User: A phenylalanine sits in a loop at the tail of my target, an ester cyclase from a Solirubrobacterales bacterium. How does my minibinder meet it and the surrounding surface?

Target: MSSTINSSIDVALRTQLDYYGEGRYDLAEEVVTADYVDHEAPPGTPAGPEGANAVLRWLRGAFNDLSYQVKDAFGDGDRVAIRLITRGTHTGEFMGKPATGRSFEMEAIHLYRIENGRVAEHWAKRDDLALAHQIGLFE

Starting binder: NKKKKKKKQLYFVMLMKMVLGDGSGSYKLVEELAKKGKNPKEILKIVEENFDFPEEIIKIMRSAVKLVE

In silico complex, binder last:
Amino acid sequence: MSSTINSSIDVALRTQLDYYGEGRYDLAEEVVTADYVDHEAPPGTPAGPEGANAVLRWLRGAFNDLSYQVKDAFGDGDRVAIRLITRGTHTGEFMGKPATGRSFEMEAIHLYRIENGRVAEHWAKRDDLALAHQIGLFE
Amino acid sequence: NKKKKKKKQLYFVMLMKMVLGDGSGSYKLVEELAKKGKNPKEILKIVEENFDFPEEIIKIMRSAVKLVE
Repeated sequence: MSSTINSSIDVALRTQLDYYGEGRYDLAEEVVTADYVDHEAPPGTPAGPEGANAVLRWLRGAFNDLSYQVKDAFGDGDRVAIRLITRGTHTGEFMGKPATGRSFEMEAIHLYRIENGRVAEHWAKRDDLALAHQIGLFE
Repeated sequence: NKKKKKKKQLYFVMLMKMVLGDGSGSYKLVEELAKKGKNPKEILKIVEENFDFPEEIIKIMRSAVKLVE
């Protein structure tokens, strides 16, 4: 297994756990490329570090204690998949719903494409309805 | 005001992605109607006319309209 593959997993894990998981806005330029595209971001989100920080701010604005527990991580070339549990408390407005103070736990898979030691693209599949039910989004 | 209307439409589209799934034909229709400027009530009406949903899903979609109003 090449050092490039191991390095890609480390980049993705740093992005997921240090950047997103600890709300480290200061890391954006270190962890994502200048032309970074988040395919899961709201429409109109800028490319690059500015867009990454906009998404992070939005997430932590809704769930100020957002955290991730990695269950599996693997890579092939410049692609990395991470399976994890996302946890948070609904402490701010989310999708028009004022904070409920309720907690959630949902499984997600994140897919990253790595370029020159930084994340260039991000996709995710999340159990969004589990989140919605647990915080009472549609109640 | 245009900023409020755009935010409501944005949130509604994101909520429909959560409910319908971004791989579904019904979600694709939501996206198309939103791009044409339809409001959440208009979008829901048209989507309900073109697809069959379980009653529980219809209730959730209506709740999403109320949430963003």

Expert: That residue is Phe138, touched by Leu15 and Val19 from the binder's first helix and Ile60, Ser63 and Ala64 from its fourth. The target's Met95 and Leu137 extend this nonpolar surface, while its Glu40 and Lys125 form salt bridges with binder Lys17 and Asp22, respectively. All structures and changes in binding here come from computation, not measurement. Each variant is compared with the reference, meaning the best design so far.

User: What does Met14Tyr do in the first helix?

Expert: Met14Tyr is predicted to be deleterious. The methionine lies against target Pro42, Trp58 and Met95. Tyrosine keeps the latter two and hydrogen bonds to target Arg126, but loses Pro42. A flexible chain may fit this spot better than a rigid ring.

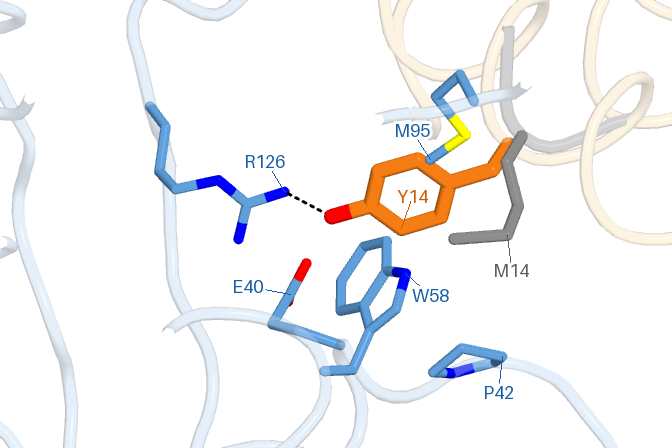
Met14Tyr, with the old side chain gray, the new one orange, and target residues including Pro42, Trp58, Met95 and Arg126 blue. Throughout, dashed lines are the polar contacts of just the one model drawn; the discussion ignores those that don't recur across predictions.

User: And Val19Met, further along that helix?

Expert: Val19Met is expected to hurt, so the starting design remains the reference. Both side chains touch target Phe138, and the longer one finds no new partner. The contacts do not explain the loss.

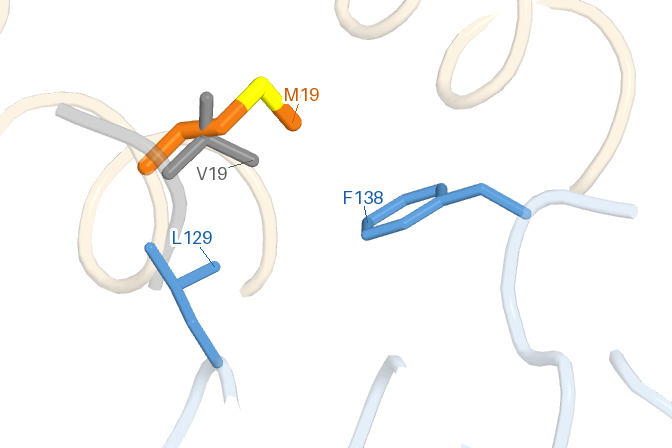
Val19Met beside target Leu129 and Phe138.

User: What about Tyr11Asn?

Expert: Tyr11Asn is predicted to be beneficial and becomes the reference. This first-helix tyrosine rests on target Met95 and Gly96, whereas asparagine touches only Met95. Elsewhere, binder Lys7 gains a salt bridge with target Glu93 and binder Met18 reaches target Phe94, although binder Met14 leaves target Trp58 and binder Lys17 nears the like-charged target Arg126. The smaller residue may let the helix settle differently.

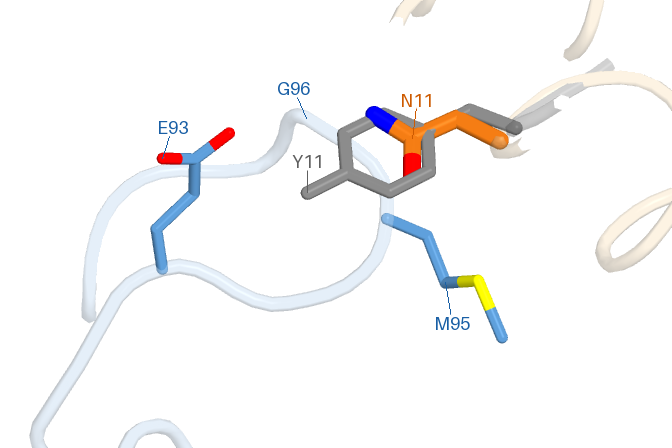
Tyr11Asn with target Glu93, Met95 and Gly96.

User: How does Leu15Met fare?

Expert: Leu15Met is expected to help, and it is carried forward. Methionine touches the same target residues as leucine: Met95, Leu137 and Phe138. Some packing elsewhere is lost, but binder Ser63 gains a hydrogen bond to the backbone of target Phe138. Perhaps an unbranched chain adapts better to these loop residues.

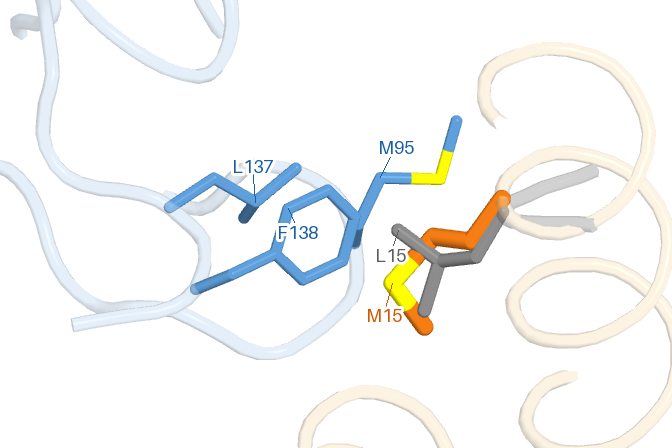
Leu15Met among target Met95, Leu137 and Phe138.

User: What if Lys7Asn comes with Ala64Pro?

Expert: Together they are predicted to be strongly deleterious. Asparagine gives up the first helix's salt bridge to target Glu93. Proline rests more fully on target Phe138 than alanine does, but it lacks a backbone amide hydrogen and could distort the fourth helix, whose Leu67 loses target Lys97. Either replacement could be responsible.

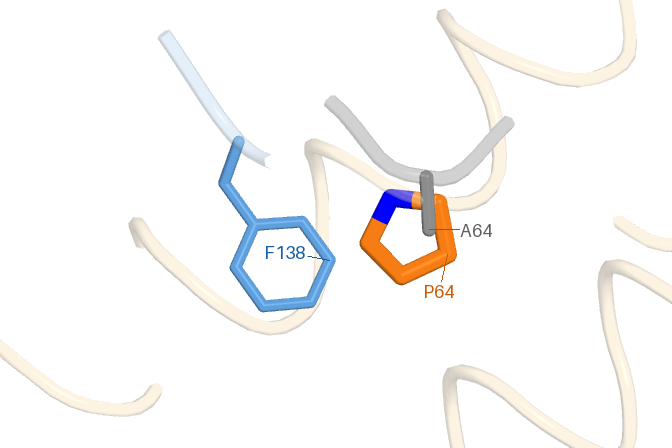
Ala64Pro next to target Phe138.

User: And Leu67Val, near the end of the fourth helix?

Expert: Leu67Val is expected to hurt. Leucine spans target Lys97, Leu137 and Phe138, and valine no longer reaches Leu137. It is probably too short for this surface, and it is also generally less at home in a helix.

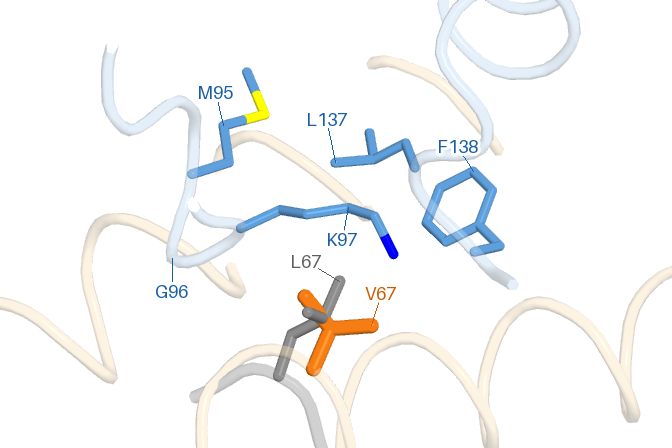
Leu67Val with target Lys97, Leu137 and Phe138.

User: What happens with Met18His plus Asp22Gln?

Expert: This pair is predicted to be highly deleterious. In the reference, first-helix Met18 lies against target Asp128 and Leu137, and Asp22, in the following loop, pairs with target Lys125 while sitting near target Glu40. The variant cannot be placed reliably on the target, so its contacts are unknown. Removing a nonpolar contact and a salt bridge together is a plausible cause.

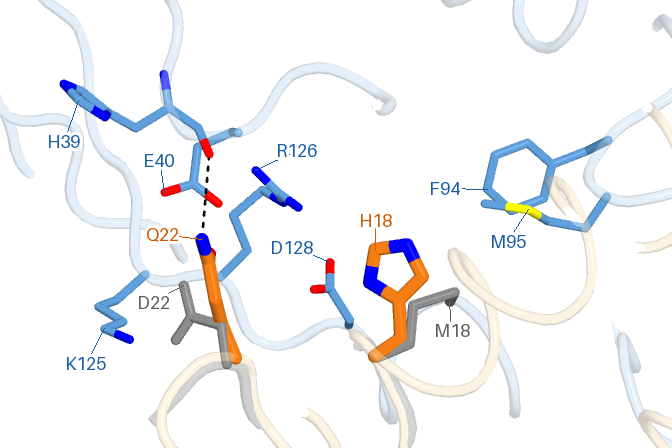
Met18His and Asp22Gln with target Glu40, Phe94, Met95, Lys125 and Asp128.

User: How about Met18Tyr with Leu67Thr?

Expert: These are expected to hurt a great deal. Tyrosine keeps target Asp128 and trades Leu137 for Phe94 and Met95. Threonine loses target Lys97 and only grazes Leu137 and Phe138. The thinner packing at binder position 67 echoes the valine variant, though the tyrosine may share the blame.

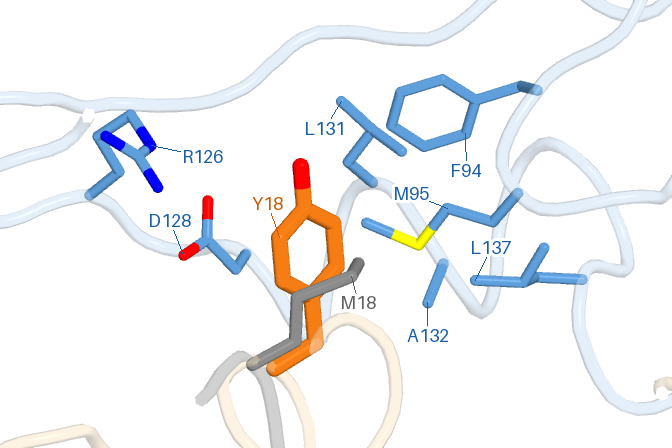
Met18Tyr amid target Phe94, Met95, Asp128 and Leu137.

User: And Asn11Asp together with Lys17His?

Expert: The combination is predicted to be deleterious. Aspartate still touches target Met95 but brings a negative charge near target Glu93. Histidine, also in the first helix, loses the salt bridge to target Glu40 and finds no lasting partner. Both look electrostatically unfavorable, but this variant cannot separate them.

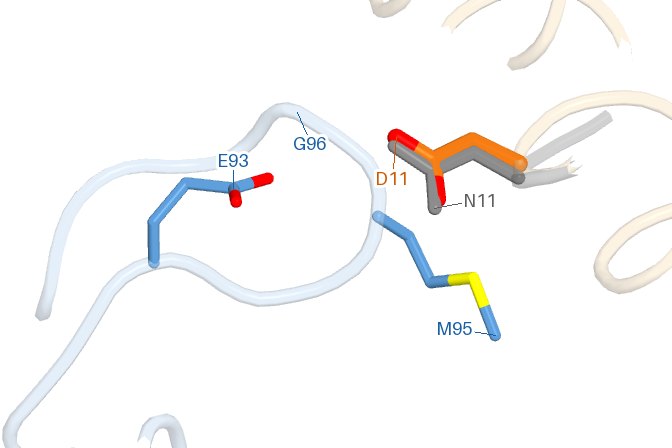
Asn11Asp near target Glu93, Met95 and Gly96.

User: What do Met18Gln and Ser63Arg do?

Expert: They are expected to hurt severely. The reference has Met18 against target Asp128 and Leu137, and Ser63 both touching target Phe138 and hydrogen bonding to its backbone. No trustworthy arrangement emerges for the variant. Glutamine may be too polar or arginine too bulky, but there are no new contacts to check this against.

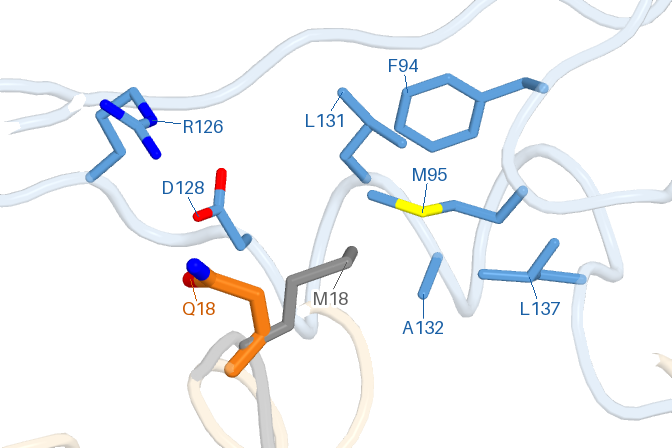
Met18Gln with target Phe94, Met95, Asp128 and Leu137.

User: What about Met15Phe?

Expert: Met15Phe is predicted to be strongly deleterious. The ring keeps target Leu137 and Phe138 but loses Met95, and binder Ser63 loses both its packing and its hydrogen bond with target Phe138. Being nonpolar is apparently not enough here, as a broad, stiff side chain seems to disturb the neighboring fit.

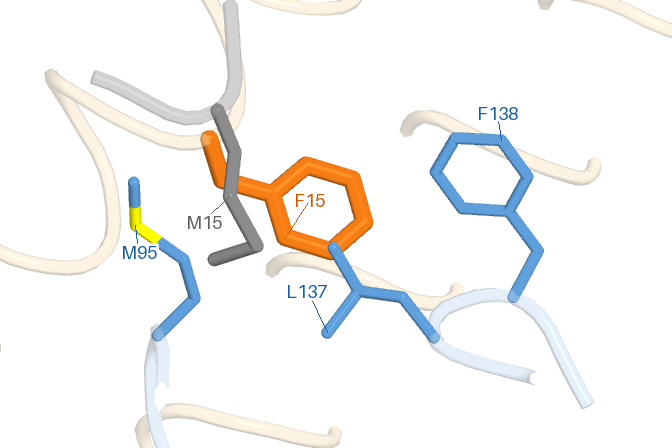
Met15Phe beside target Met95, Leu137 and Phe138.

User: And Asn11His?

Expert: Asn11His is expected to hurt. Histidine touches target Met95 just as asparagine does, and binder Met14 even regains target Trp58, so the contacts offer no clear reason. Since tyrosine also trails asparagine, this position may disfavor rings.

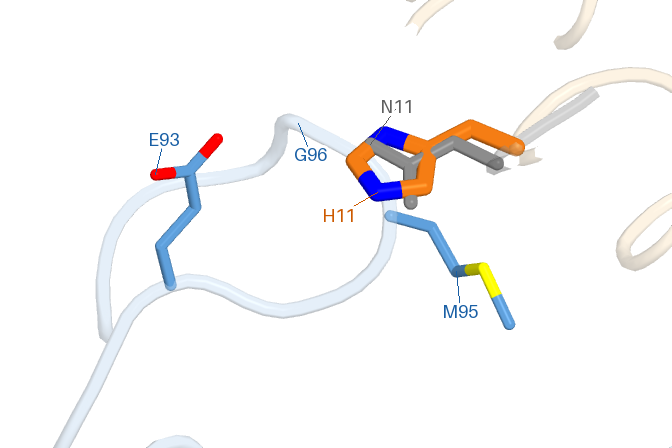
Asn11His with target Glu93, Met95 and Gly96.

User: How does Leu10Val with Leu67Trp turn out?

Expert: A large deleterious effect is predicted. In the first helix, leucine rests on target Pro43, while valine merely brushes Pro42 and Pro43. Tryptophan keeps target Lys97 but loses Leu137 and Phe138, and binder Ser63 stops packing against Phe138 too. The big ring may not fit beside the target's tail, although both replacements could contribute.

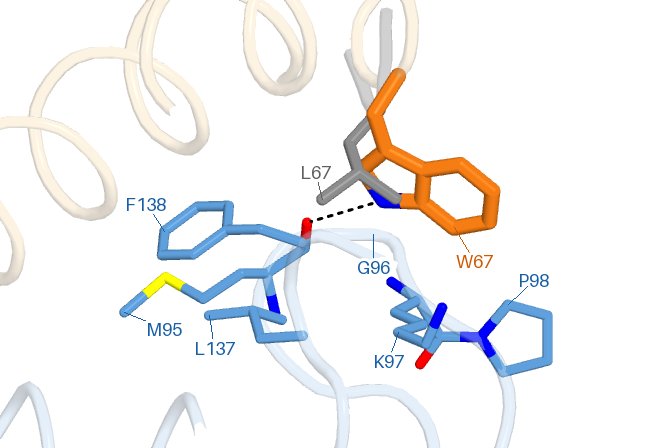
Leu67Trp with target Gly96, Lys97, Pro98, Leu137 and Phe138.

User: What about Asn39Lys with Ile60Glu?

Expert: This pair is predicted to be beneficial, and both enter the reference. Binder position 39 lies in a loop, with no persistent target contact before or after. Glutamate at 60 keeps isoleucine's contact with target Phe138 and adds a hydrogen bond to target His133. Binder Met14 also regains target Trp58, and binder Met18 exchanges target Leu137 for Phe94 and Met95. The hydrogen bond is an appealing explanation, but neither replacement is seen alone.

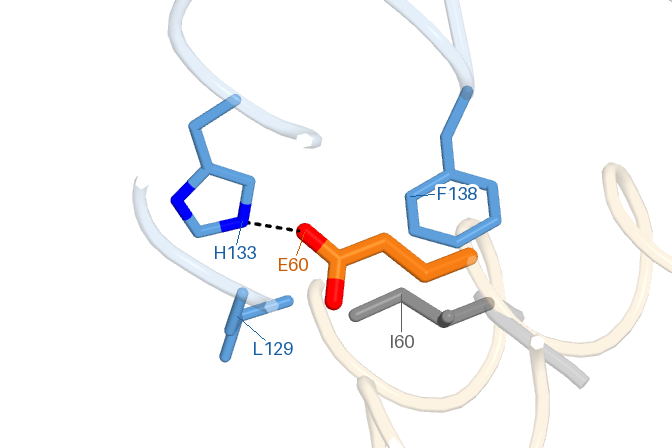
Ile60Glu near target Leu129, His133 and Phe138.

User: And Leu67Arg?

Expert: Leu67Arg is expected to hurt. Leucine now lies against target Lys97 and Leu137. Arginine touches target Gly96 and Lys97 and hydrogen bonds to the Leu137 backbone, but puts its positive charge close to that of Lys97. Repulsion and the lost packing on Leu137 may outweigh the new bond.

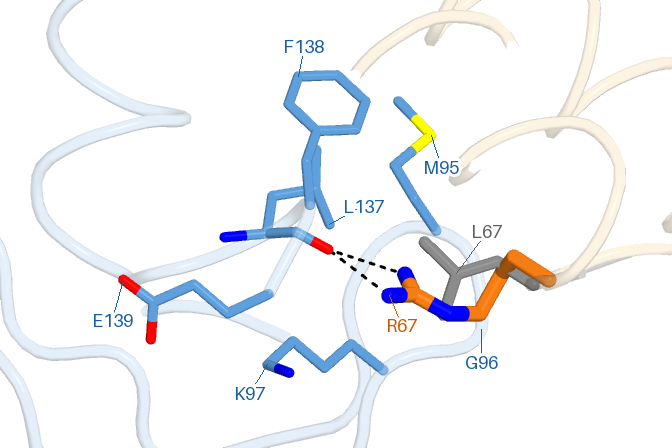
Leu67Arg beside target Gly96, Lys97 and Leu137.

User: What does Lys17His do alone?

Expert: By itself, Lys17His is predicted to be highly deleterious. The salt bridge to target Glu40 disappears, leaving only a glancing contact with target Asp128. Histidine is shorter and mostly uncharged at neutral pH, which suggests that lysine's reach and charge matter here.

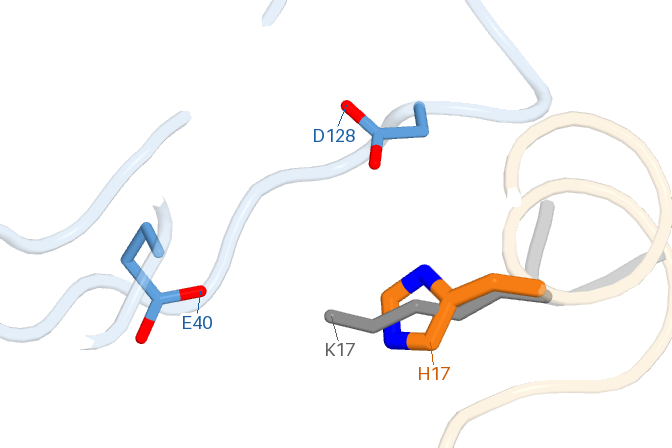
Lys17His with target Glu40 and Asp128.

User: How about Met15Leu?

Expert: Restoring leucine is expected to hurt greatly. Either residue touches target Met95, Leu137 and Phe138, while binder Met18 shifts from target Met95 to Leu137. The direction agrees with the earlier Leu15Met result, but these small contact changes hardly account for the size.

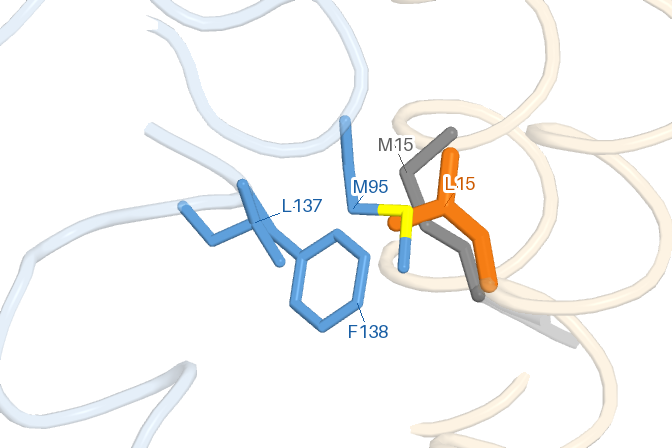
Met15Leu among target Met95, Leu137 and Phe138.

User: And Leu10Val by itself?

Expert: Leu10Val is predicted to be neutral, and the reference keeps leucine. Both side chains rest on target Pro43. This points toward tryptophan as the trouble in the earlier pairing with Leu67Trp, although the reference differs between the two comparisons.

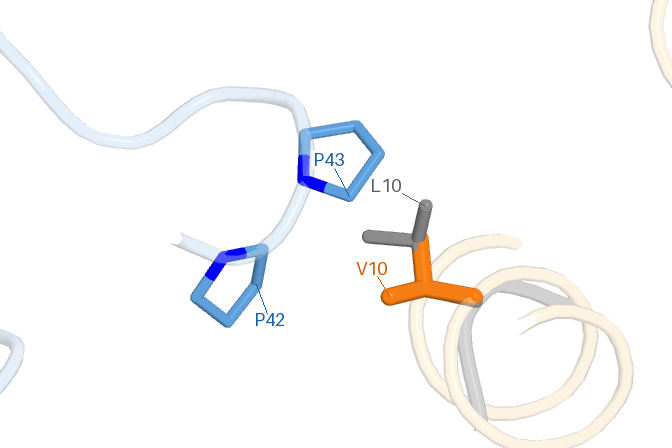
Leu10Val next to target Pro42 and Pro43.

User: Which design comes out best overall?

Expert: The one carrying Tyr11Asn, Leu15Met, Asn39Lys and Ile60Glu. It is predicted to bind far better than the starting design, and its interface is modelled with confidence.

Its sequence is: NKKKKKKKQLNFVMMMKMVLGDGSGSYKLVEELAKKGKKPKEILKIVEENFDFPEEIIKEMRSAVKLVE

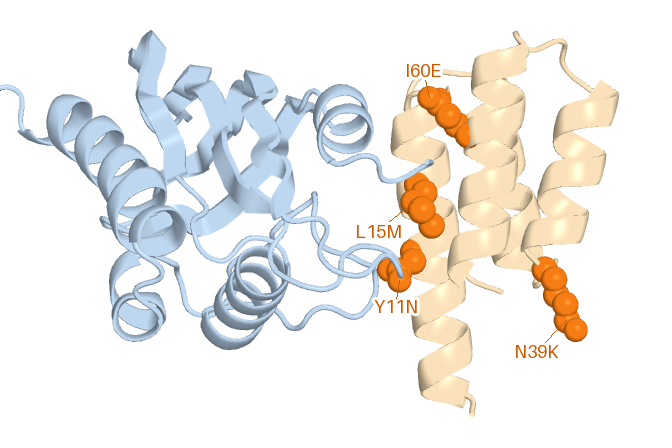
The whole complex, with the target pale blue, the binder pale orange and side chains that differ from the start as orange spheres.

User: So what does this target want from a binder?

Expert: The predictions favor flexible nonpolar side chains on the first helix. Binder Met15 spans target Met95, Leu137 and Phe138 and outperforms both leucine and phenylalanine. Binder Met14 covers target Trp58 and Met95 and is preferred to tyrosine. Binder Met18 meets target Phe94, Met95 and Asp128 and looks worth keeping, though it is only ever replaced alongside another residue.

Around these, the preference is for valine over methionine at binder position 19, asparagine over a ring at 11, and leucine at 67, against target Lys97 and Leu137. Binder position 10 accepts leucine or valine.

The favored polar contacts pair binder Lys17 with target Glu40 and, on less direct evidence, binder Asp22 with target Lys125, binder Glu60 with target His133, and binder Ser63 with the backbone of target Phe138.

The predictions argue against rings at binder positions 11, 14 and 15, histidine at 17, and a shorter or positively charged residue at 67. Tryptophan at 67 and proline at 64 are suspect as well. An added hydrogen bond is not enough in itself: the variants that gain one at 14 or 67 also give up existing packing, and both are expected to hurt.